# A nanobody against a cyanobacterial FAD-binding protein

The target, an FAD-binding FR-type domain-containing protein from Cyanophyceae: MQSLDVLRRSPTADYVATVLHSVSLTPTIKAIRLRLDRDDFRFLPGQSVWPKFEQDGRKFSKIYSIASSPSSCPEIELCVSRVGWSSATLQDLAIGQSLPLRGPYGLMTLSELPQRPRLYIAEGSGIAPLKSQIDWLYECGYQYPIWLVQANPETPVHLPYQQHWQRLQQTWGNFHYREAIAQCPETVLARLRLDLATFDIVICAVGERSDQLQETILSLGAKLDQLRSEKFIAF

The starting nanobody: QVQLQESGGGLVQPGGSLRLSCAASGSISKIARLGWYRQAPGKQRELVAAIFSLGVTNYADSVKGRFTISRDNAKNTVYLQMNSLKPEDTAVYYCTAITLWYYDTYWGQGTQVTVSS

Backbone model:
């Protein structure tokens, strides 16, 4: 069986999600594990869902990237920074509580097994869609180099999923994890001295930080067509 | 917790075959990788074969073409078919499992394989 035979997206649809597990990753970021009410949900690594909210009679949705591999369906994990009403509402859900959501959505995805080295750069909860891709690549036995550079501008000494990355690096010789705690991620990237022209590069950070990281990568020798980036808006 | 139990080891003549089995039980999270390691006396433990949850297999060069790893998801069991066995394949063989959510690593107790005339 080819690994790609199981990688499909389902049509966008409505689901009811029930909280199975909620843990703090940092003082402001939680991982929230959800079970969807139907087993037909499928997504591509890097996609998101749109939880539905109602506040004071107004209905709205917000985008949250899925932080787990598609193989975990019908369970999915969200990585949520507490920055506004909707993120606080998600973080404050108790185990067993439910919320409606719609998905899958998103275009920054893996739809096939890549055959080039990959560089992932994440800040804060921007790690979510990248973790989805990295965990899926591990399950595929992907053998090209993968580098992950992670920072957290809100609380620089607290990085989400640290043990997850440390354990993965111990079992996956082509996976390289670097933290930007004492140095900014731009400095960490420059010190790696990677031959960036050979890489696919994925950046996920909040607002202007995504642009700044993109400028650094270009200055280090990458070309624009190697870059995929998403600007996260804090809720 | 995952518990791993190996079976199928034993004494075999050079050129012979053995099939090792490893059954996984306990509180099983999704498994990202199953594998076999071996350790000969006085040597370091080395990877022999692995099978990832999406079906890709990986082999040590020394066993390529002679050993085949496979799994039976219904039985939560991984197999190692060992053909054309050589005296240098003599070792204790260990089953391993790595979970998906946290990459926790679990080991079996090992089964002895001895290749001797």
């Amino acid at each position: 069986m080819q690994s790609l035979d199981v990688l499909r997206r389902s049509p966008t649809a409505d689901y009811v999600a029930t909280v199975l597990h909620s843990v703090s990753l940092t003082p402001t970021i939680k991982a929230i594990r959800l079970r969807l009410d139907r087993d037909d949900f499928r997504f591509l690594p890097g996609q998101s869902v749109w939880p539905k909210f109602e506040q004071d009679g107004r209905k709205f949705s917000k985008i949250y990237s899925i932080a787990s591999s598609p193989s975990s369906c019908p369970e999915i994990e969200l990585c949520v920074s507490r920055v506004g009403w909707s993120s606080a509402t998600l973080q404050d859900l108790a185990i067993g509580q439910s919320l409606p959501l719609r998905g899958p959505y998103g275009l920054m995805t893996l739809s096939e097994l890549p055959q080039r080295p990959r560089l992932y750069i994440a800040e804060g909860s921007g790690i979510a869609p990248l973790k989805s891709q990295i965990d899926w690549l591990y399950e595929c036995g992907y053998q090209y180099p993968i580098w992950l550079v992670q920072a957290n501008p809100e609380t620089p000494v607290h990085l989400p999923y640290q043990q997850h990355w440390q354990r993965l690096q111990q079992t996956w010789g082509n996976f390289h994890y670097r933290e930007a705690i004492a140095q900014c991620p731009e400095t960490v990237l420059a010190r790696l001295r990677l031959d960036l022209a050979t890489f696919d590069i994925v950046i996920c950070a909040v607002g202007e930080r995504s642009d700044q990281l993109q400028e650094t990568i270009l200055s280090l020798g990458a070309k624009l067509d190697q870059l995929r980036s998403e600007k996260f808006i804090a809720f | 917790q995952v518990q791993l139990q190996e079976s199928g080891g034993g004494l075999v003549q050079p050129g012979g075959s053995l099939r090792l089995s490893c059954a996984a039980s306990g509180s099983i999270s999704k498994i990202a990788r199953l594998g076999w390691y071996r350790q000969a006396p006085g040597k370091q433990r080395e990877l022999v074969a692995a099978i990832f949850s999406l079906g890709v297999t990986n082999y040590a060069d020394s066993v390529k073409g002679r050993f085949t790893i496979s799994r039976d998801n219904a039985k939560n069991t991984v197999y190692l078919q060992m053909n054309s066995l050589k005296p240098e394949d003599t070792a204790v063989y260990y089953c391993t499992a790595i979970t998906l959510w946290y990459y926790d690593t679990y080991w079996g107790q090992g089964t002895q394989v001895t290749v001797s005339s």

The site was largely helical, spanning target Asp135 to Cys140 and His164 to Thr171, with a further patch formed by Ser68, Ser71, Ser72, Arg33 and Glu77. The binder's CDR2 loop lay against the first stretch, while CDR3 reached all three. Numbering is sequential along each chain and follows no antibody scheme. All structures and outcomes were computed, and none was confirmed by experiment.

## CDR2 and the aromatic residues of CDR3

Swapping binder Leu54 to Phe gave predicted binding that surpassed that of the starting design. Leucine had rested against target Ser3, Trp136, Glu139 and Cys140, with a backbone hydrogen bond to Glu139. The ring kept all of these and reached Val6 and Ser71, probably burying more surface. This mutant became the baseline.

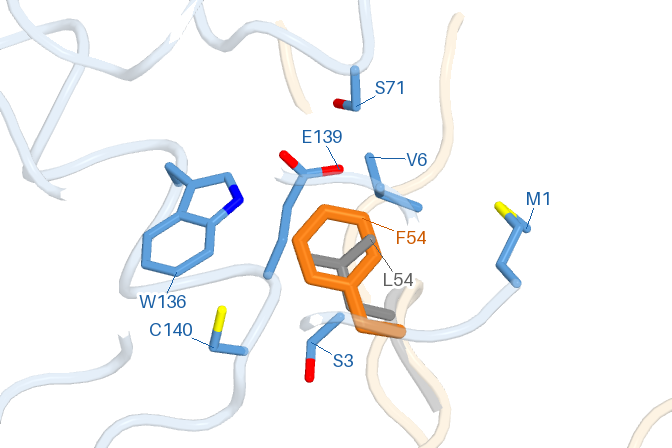
Leu54 to Phe, with the old side chain gray, the new one orange, and target residues including Val6, Trp136 and Cys140 blue. Throughout, dashed lines are the polar contacts of just the one model drawn; the text counts only contacts that most of the models share.

Swapping binder Phe52 to Tyr, Ile98 to Phe and Trp101 to Tyr was predicted to weaken binding greatly. In the baseline, Phe52 met target Tyr138 and Gly141, Ile98 met Thr171, and Trp101 covered the patch around Ser72. The mutant could not be placed reliably, so its contacts offered no explanation.

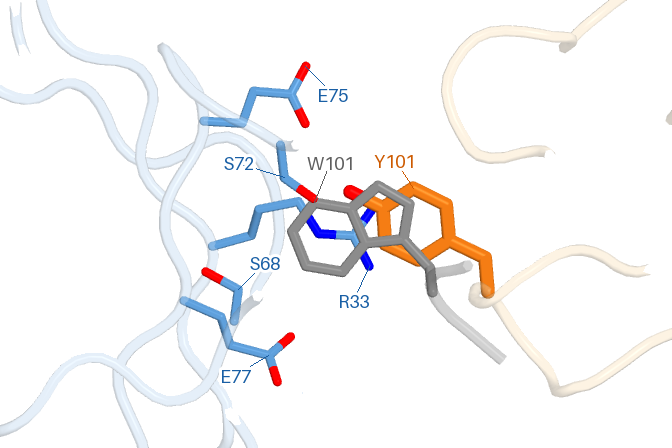
Trp101 to Tyr, laid onto the earlier pose beside target Arg33, Ser68, Ser72 and Glu77.

Together, binder Lys30 to Phe, Phe54 to Ile and Thr105 to Ser strongly disfavored modelled binding. Position 30 left target Ser71, position 105 lost a faint contact with Thr171, and Ile54 retained only Cys140. The hydrogen bonds from binder positions 53 and 54 to target Glu139 also vanished, suggesting that CDR2 had loosened.

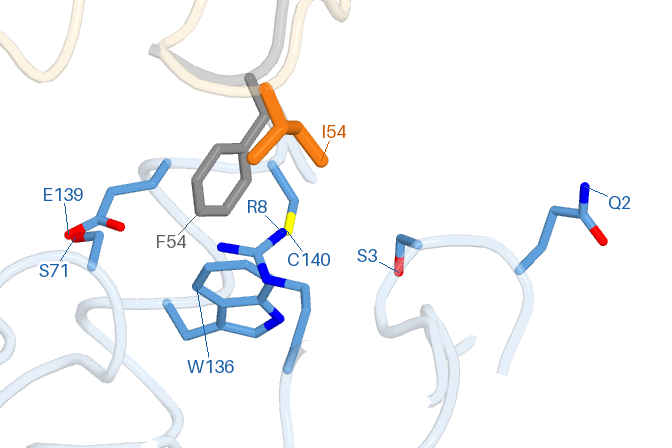
Phe54 to Ile, with target Ser71, Trp136, Glu139 and Cys140.

With binder Gly55 to Ser, Trp101 to Phe and Asp104 to Pro, computed affinity declined steeply. Gly55 had had no steady partner, but the other swaps removed a broad indole ring and a salt bridge to target Arg167. No trustworthy pose emerged, and the effects could not be separated.

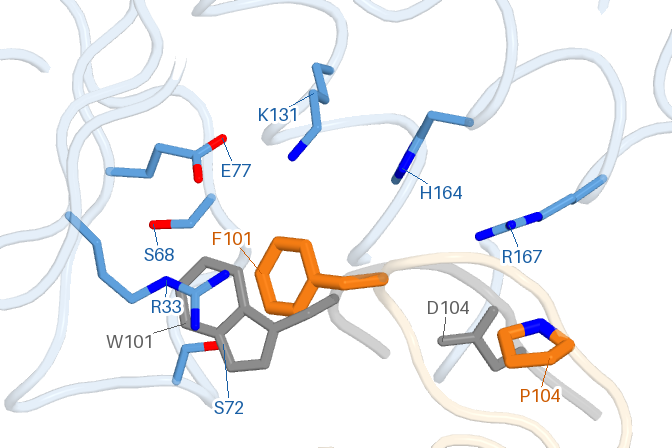
Trp101 to Phe and Asp104 to Pro, laid onto the earlier pose near target Arg33, Ser72, His164 and Arg167.

For binder Phe52 to Arg, Ser53 to Thr and Phe54 to Met, the prediction was weaker binding than the baseline. Arg52 gained a hydrogen bond to the backbone of target Tyr138 but left Gly141, and Thr53 still bonded to Glu139. Met54 no longer reached target Ser3, Ser71 or Trp136. The new polar contact may not have repaid the lost aromatic packing.

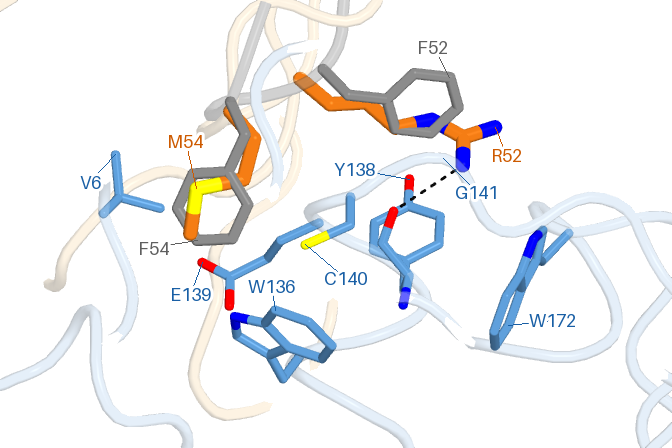
Phe54 to Met and Phe52 to Arg, with target Trp136, Tyr138, Glu139 and Gly141.

## The edges at target Arg33 and Cys140

Predicted binding by the binder Tyr102 to Asp mutant exceeded that of the baseline. The tyrosine's hydrogen bond to target Arg33 disappeared, while the backbone bond to target Arg167 remained. The binder's own Arg33 now bonded to the backbone of target Thr171, and Trp101 reached target Glu75. A small acidic side chain plausibly suited the neighboring target arginines, although no salt bridge appeared. Asp102 was carried forward.

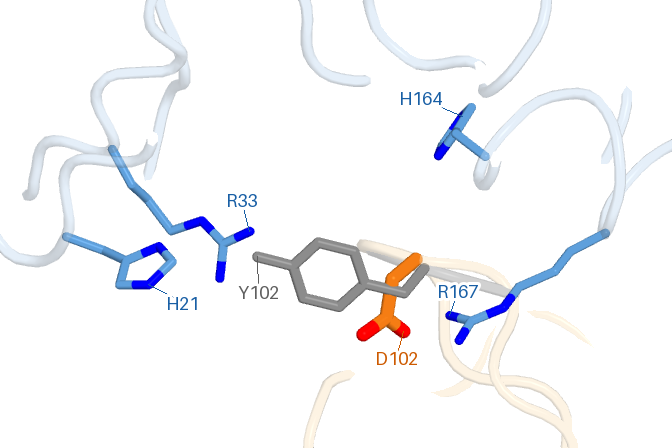
Tyr102 to Asp, with target His21, Arg33, His164 and Arg167.

Returning binder Phe54 to Leu while swapping Val56 to Gly was predicted to strengthen binding. Leu54 gave up target Val6 and Ser71 but held Trp136, Glu139 and Cys140. Valine had lain against target Gln2, Cys140 and Gly141, whereas glycine only grazed Cys140. Binder Phe52 gained target Glu139, but the recent Thr171 and Glu75 contacts lapsed, so the contacts did not explain the gain. Both swaps entered the baseline.

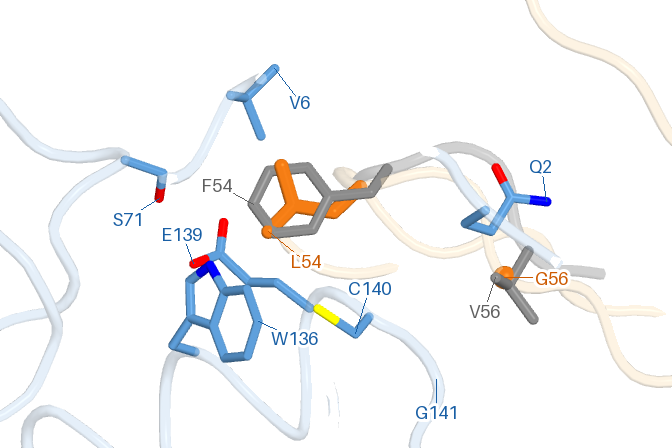
Phe54 to Leu and Val56 to Gly, with target Gln2, Trp136, Glu139 and Cys140.

## Along the helix bearing Asp135 and Glu139

Binder Phe52 to Ile with Tyr103 to Val heavily disfavored binding in the model. Valine still touched target Tyr138, His164 and Leu168, but it lost Arg167 and had no hydroxyl to bond with Asp135. Ile52 traded target Tyr138 and Gly141 for Trp136, and the whole binder shifted. One or both rings may have helped set its orientation.

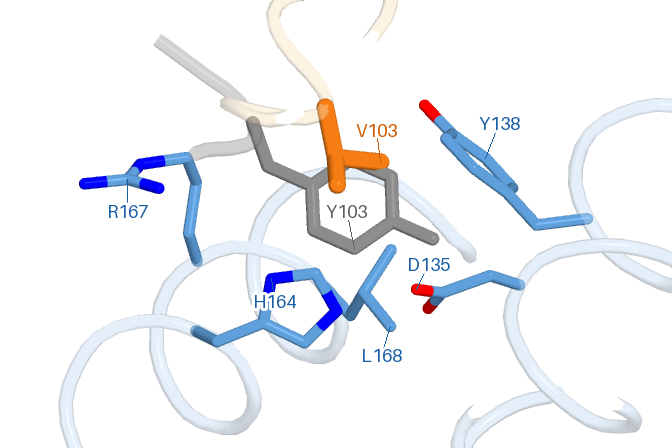
Tyr103 to Val, with target Asp135, Tyr138, His164, Arg167 and Leu168.

In silico, the affinity of the binder Ser53 to Gln mutant fell below the baseline. The serine's side-chain hydrogen bond to target Glu139 gave way to one between backbones. Contacts also moved elsewhere: binder Lys30 left target Ser71, for example, and Thr57 bonded to target Gln143. The longer side chain perhaps fitted less comfortably against the helix.

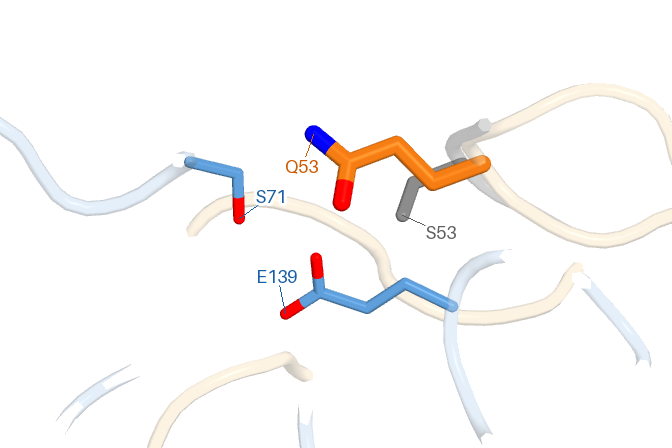
Ser53 to Gln, with target Ser71 and Glu139.

For binder Phe52 to Tyr, Leu100 to Lys and Asp104 to Val, the prediction was improved binding. Tyr52 preserved the ring's contacts with target Tyr138, Glu139 and Gly141. Position 100 exchanged packing against Glu139 for a hydrogen bond to target Ser71, and the Thr171 and Glu75 contacts returned. The salt bridge to target Arg167 and the bond from binder Ser53 to Glu139 were both lost, so neither seemed indispensable. Lysine may have suited this polar surface, but the credit belonged to the three swaps together, and all joined the baseline.

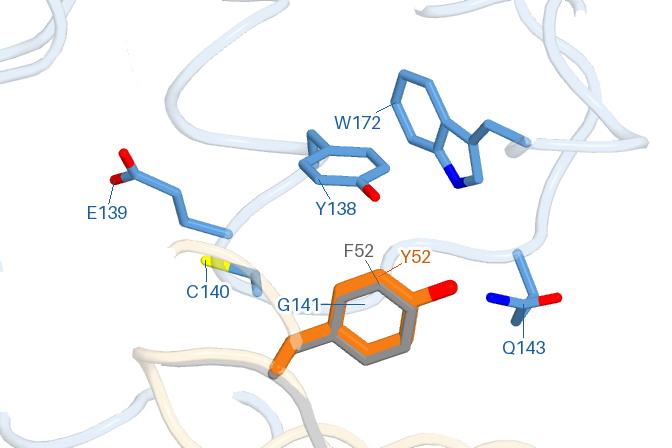
Phe52 to Tyr, with target Tyr138, Glu139, Gly141 and Trp172.

With binder Ser53 to Glu, Gly56 to Ala and Val104 to Pro, predicted binding trailed far behind the baseline. Positions 56 and 104 remained marginal contacts, but Glu53 brought a negative charge close to target Glu139, and binder Tyr103 lost its hydrogen bond to Asp135. Repulsion was a likely contributor, although proline could also have strained CDR3.

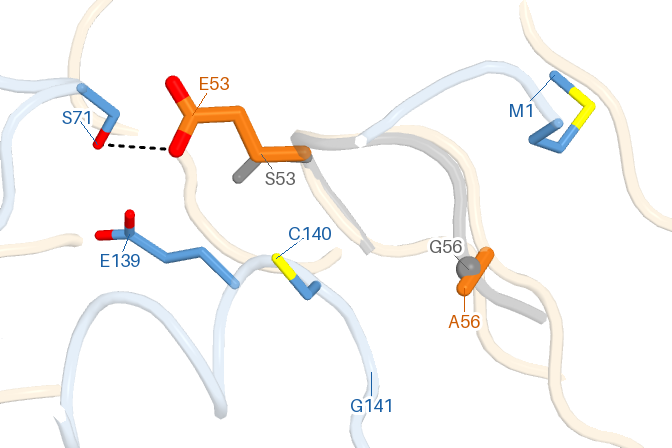
Gly56 to Ala and Ser53 to Glu, with target Ser71, Glu139, Cys140 and Gly141.

## Beside target Arg167

Binder Val104 to Ala had an essentially neutral influence on modelled binding. Both side chains merely brushed target Arg167, so there was presumably little packing to lose. Valine stayed.

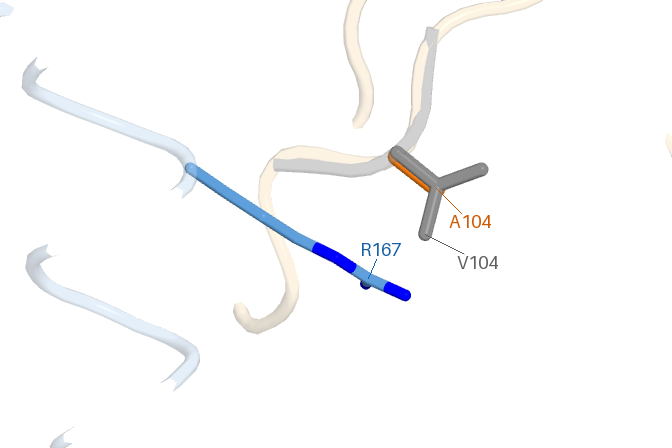
Val104 to Ala beside target Arg167.

The computed affinity of the binder Val104 to Leu mutant was on par with the baseline. The longer leucine settled against target Arg167, but the fuller contact brought no evident benefit and was not adopted.

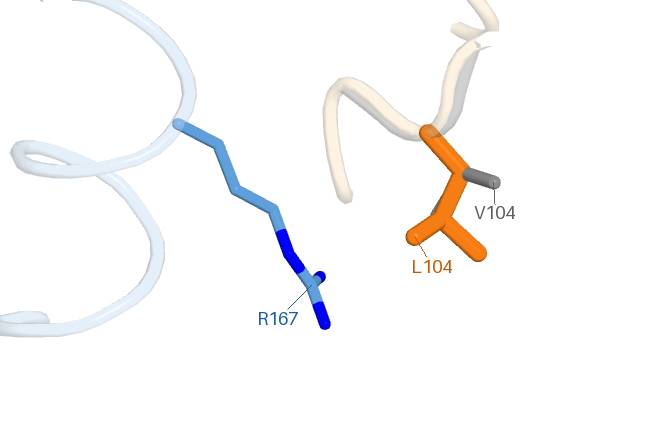
Val104 to Leu beside target Arg167.

## Target Trp136, Cys140 and their neighbors

For binder Leu54 to Phe, Asp102 to Thr and Tyr103 to Phe, the prediction was much weaker binding. No dependable pose was available to explain it. Phe54 had been favorable in an earlier setting, which cast suspicion on CDR3, where Thr102 lacked the charge and Phe103 lacked the hydroxyl that had bonded to target Asp135. Neither swap was tested alone.

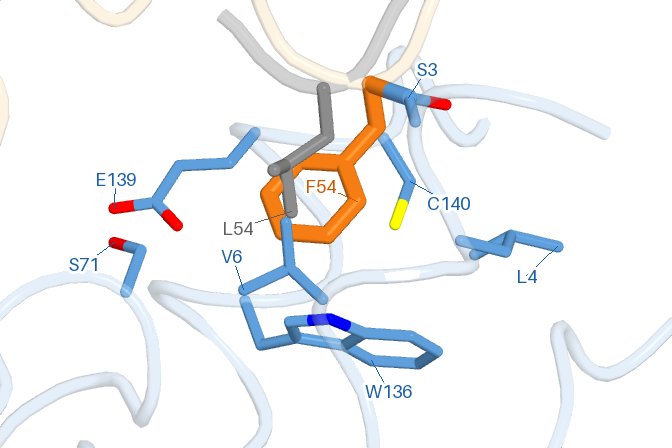
Leu54 to Phe, with target Val6, Ser71, Trp136, Glu139 and Cys140.

Predicted binding by the binder Leu54 to Gly mutant fell far short of the baseline. The backbone hydrogen bond to target Glu139 survived, but the packing against Trp136, Glu139 and Cys140 was gone. This single swap suggested that the position needed nonpolar bulk, though glycine's flexibility may have added to the cost.

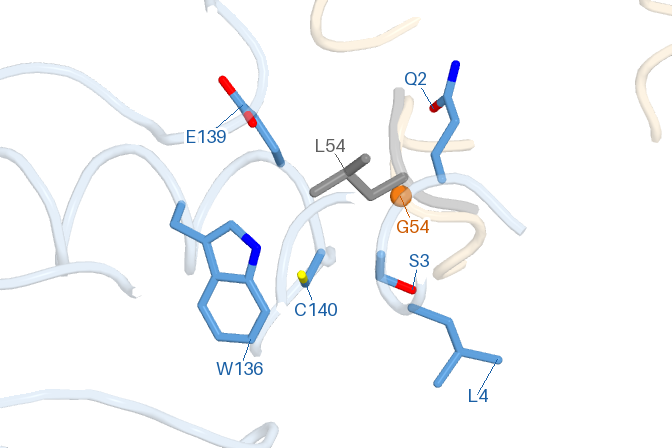
Leu54 to Gly, with target Trp136, Glu139 and Cys140.

Swapping binder Gly56 to Ala and Val104 to Leu was predicted to leave binding about unchanged, and the baseline stood. Alanine skimmed target Cys140 and Gly141 as glycine had, and Leu104 again lay against Arg167. Ala56 thus appeared tolerable, pointing to Glu53, Pro104 or both in the earlier mutant that carried all three.

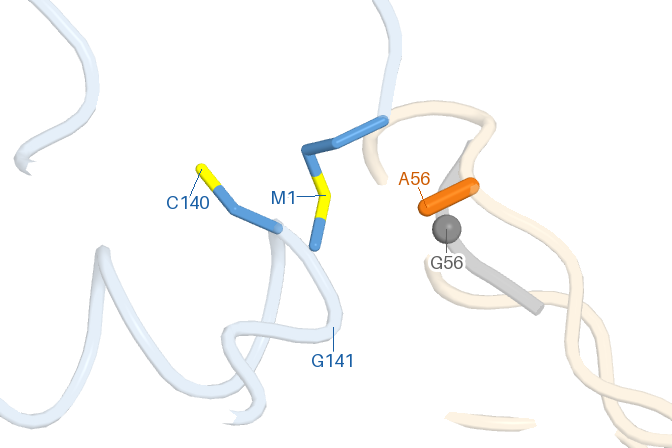
Gly56 to Ala, with target Met1, Cys140 and Gly141.

## The interface as a whole

The best design carried Phe52 to Tyr, Val56 to Gly, Leu100 to Lys, Tyr102 to Asp and Asp104 to Val, and was predicted to bind far better than the start, with a confidently modelled interface.

Its sequence: QVQLQESGGGLVQPGGSLRLSCAASGSISKIARLGWYRQAPGKQRELVAAIYSLGGTNYADSVKGRFTISRDNAKNTVYLQMNSLKPEDTAVYYCTAITKWDYVTYWGQGTQVTVSS

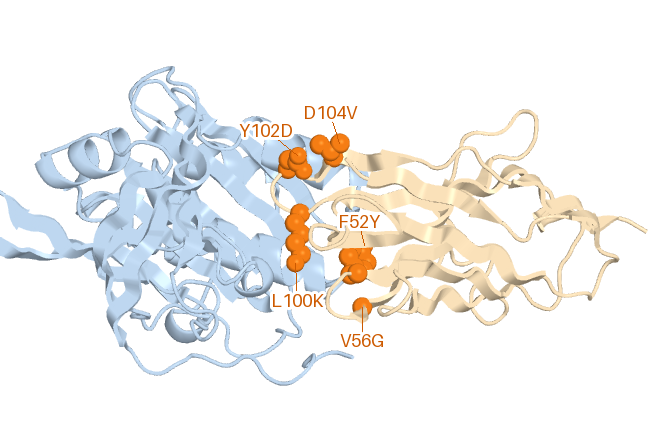
The final complex, with the target pale blue, the binder pale orange and the side chains that differ from the start as orange spheres.

In CDR2, the predictions favored a substantial hydrophobic side chain at binder position 54, leucine or in some settings phenylalanine, against target Trp136, Glu139 and Cys140. The better designs also had an aromatic ring at 52 beside target Tyr138, serine at 53, and a small residue at 56.

In CDR3, they kept Trp101 over the target's Ser72 patch and Tyr103 bonded to Asp135, although both residues were only ever replaced alongside other swaps. Aspartate was preferred to tyrosine at 102, and Lys100 belonged to a favorable combination. Position 104 accepted alanine, valine or leucine.

The predictions argued directly against glycine at 54 and glutamine at 53. More tentatively, they argued against an acidic residue at 53 facing target Glu139, proline at 104, and trimming or removing the aromatic side chains at 52, 101 and 103.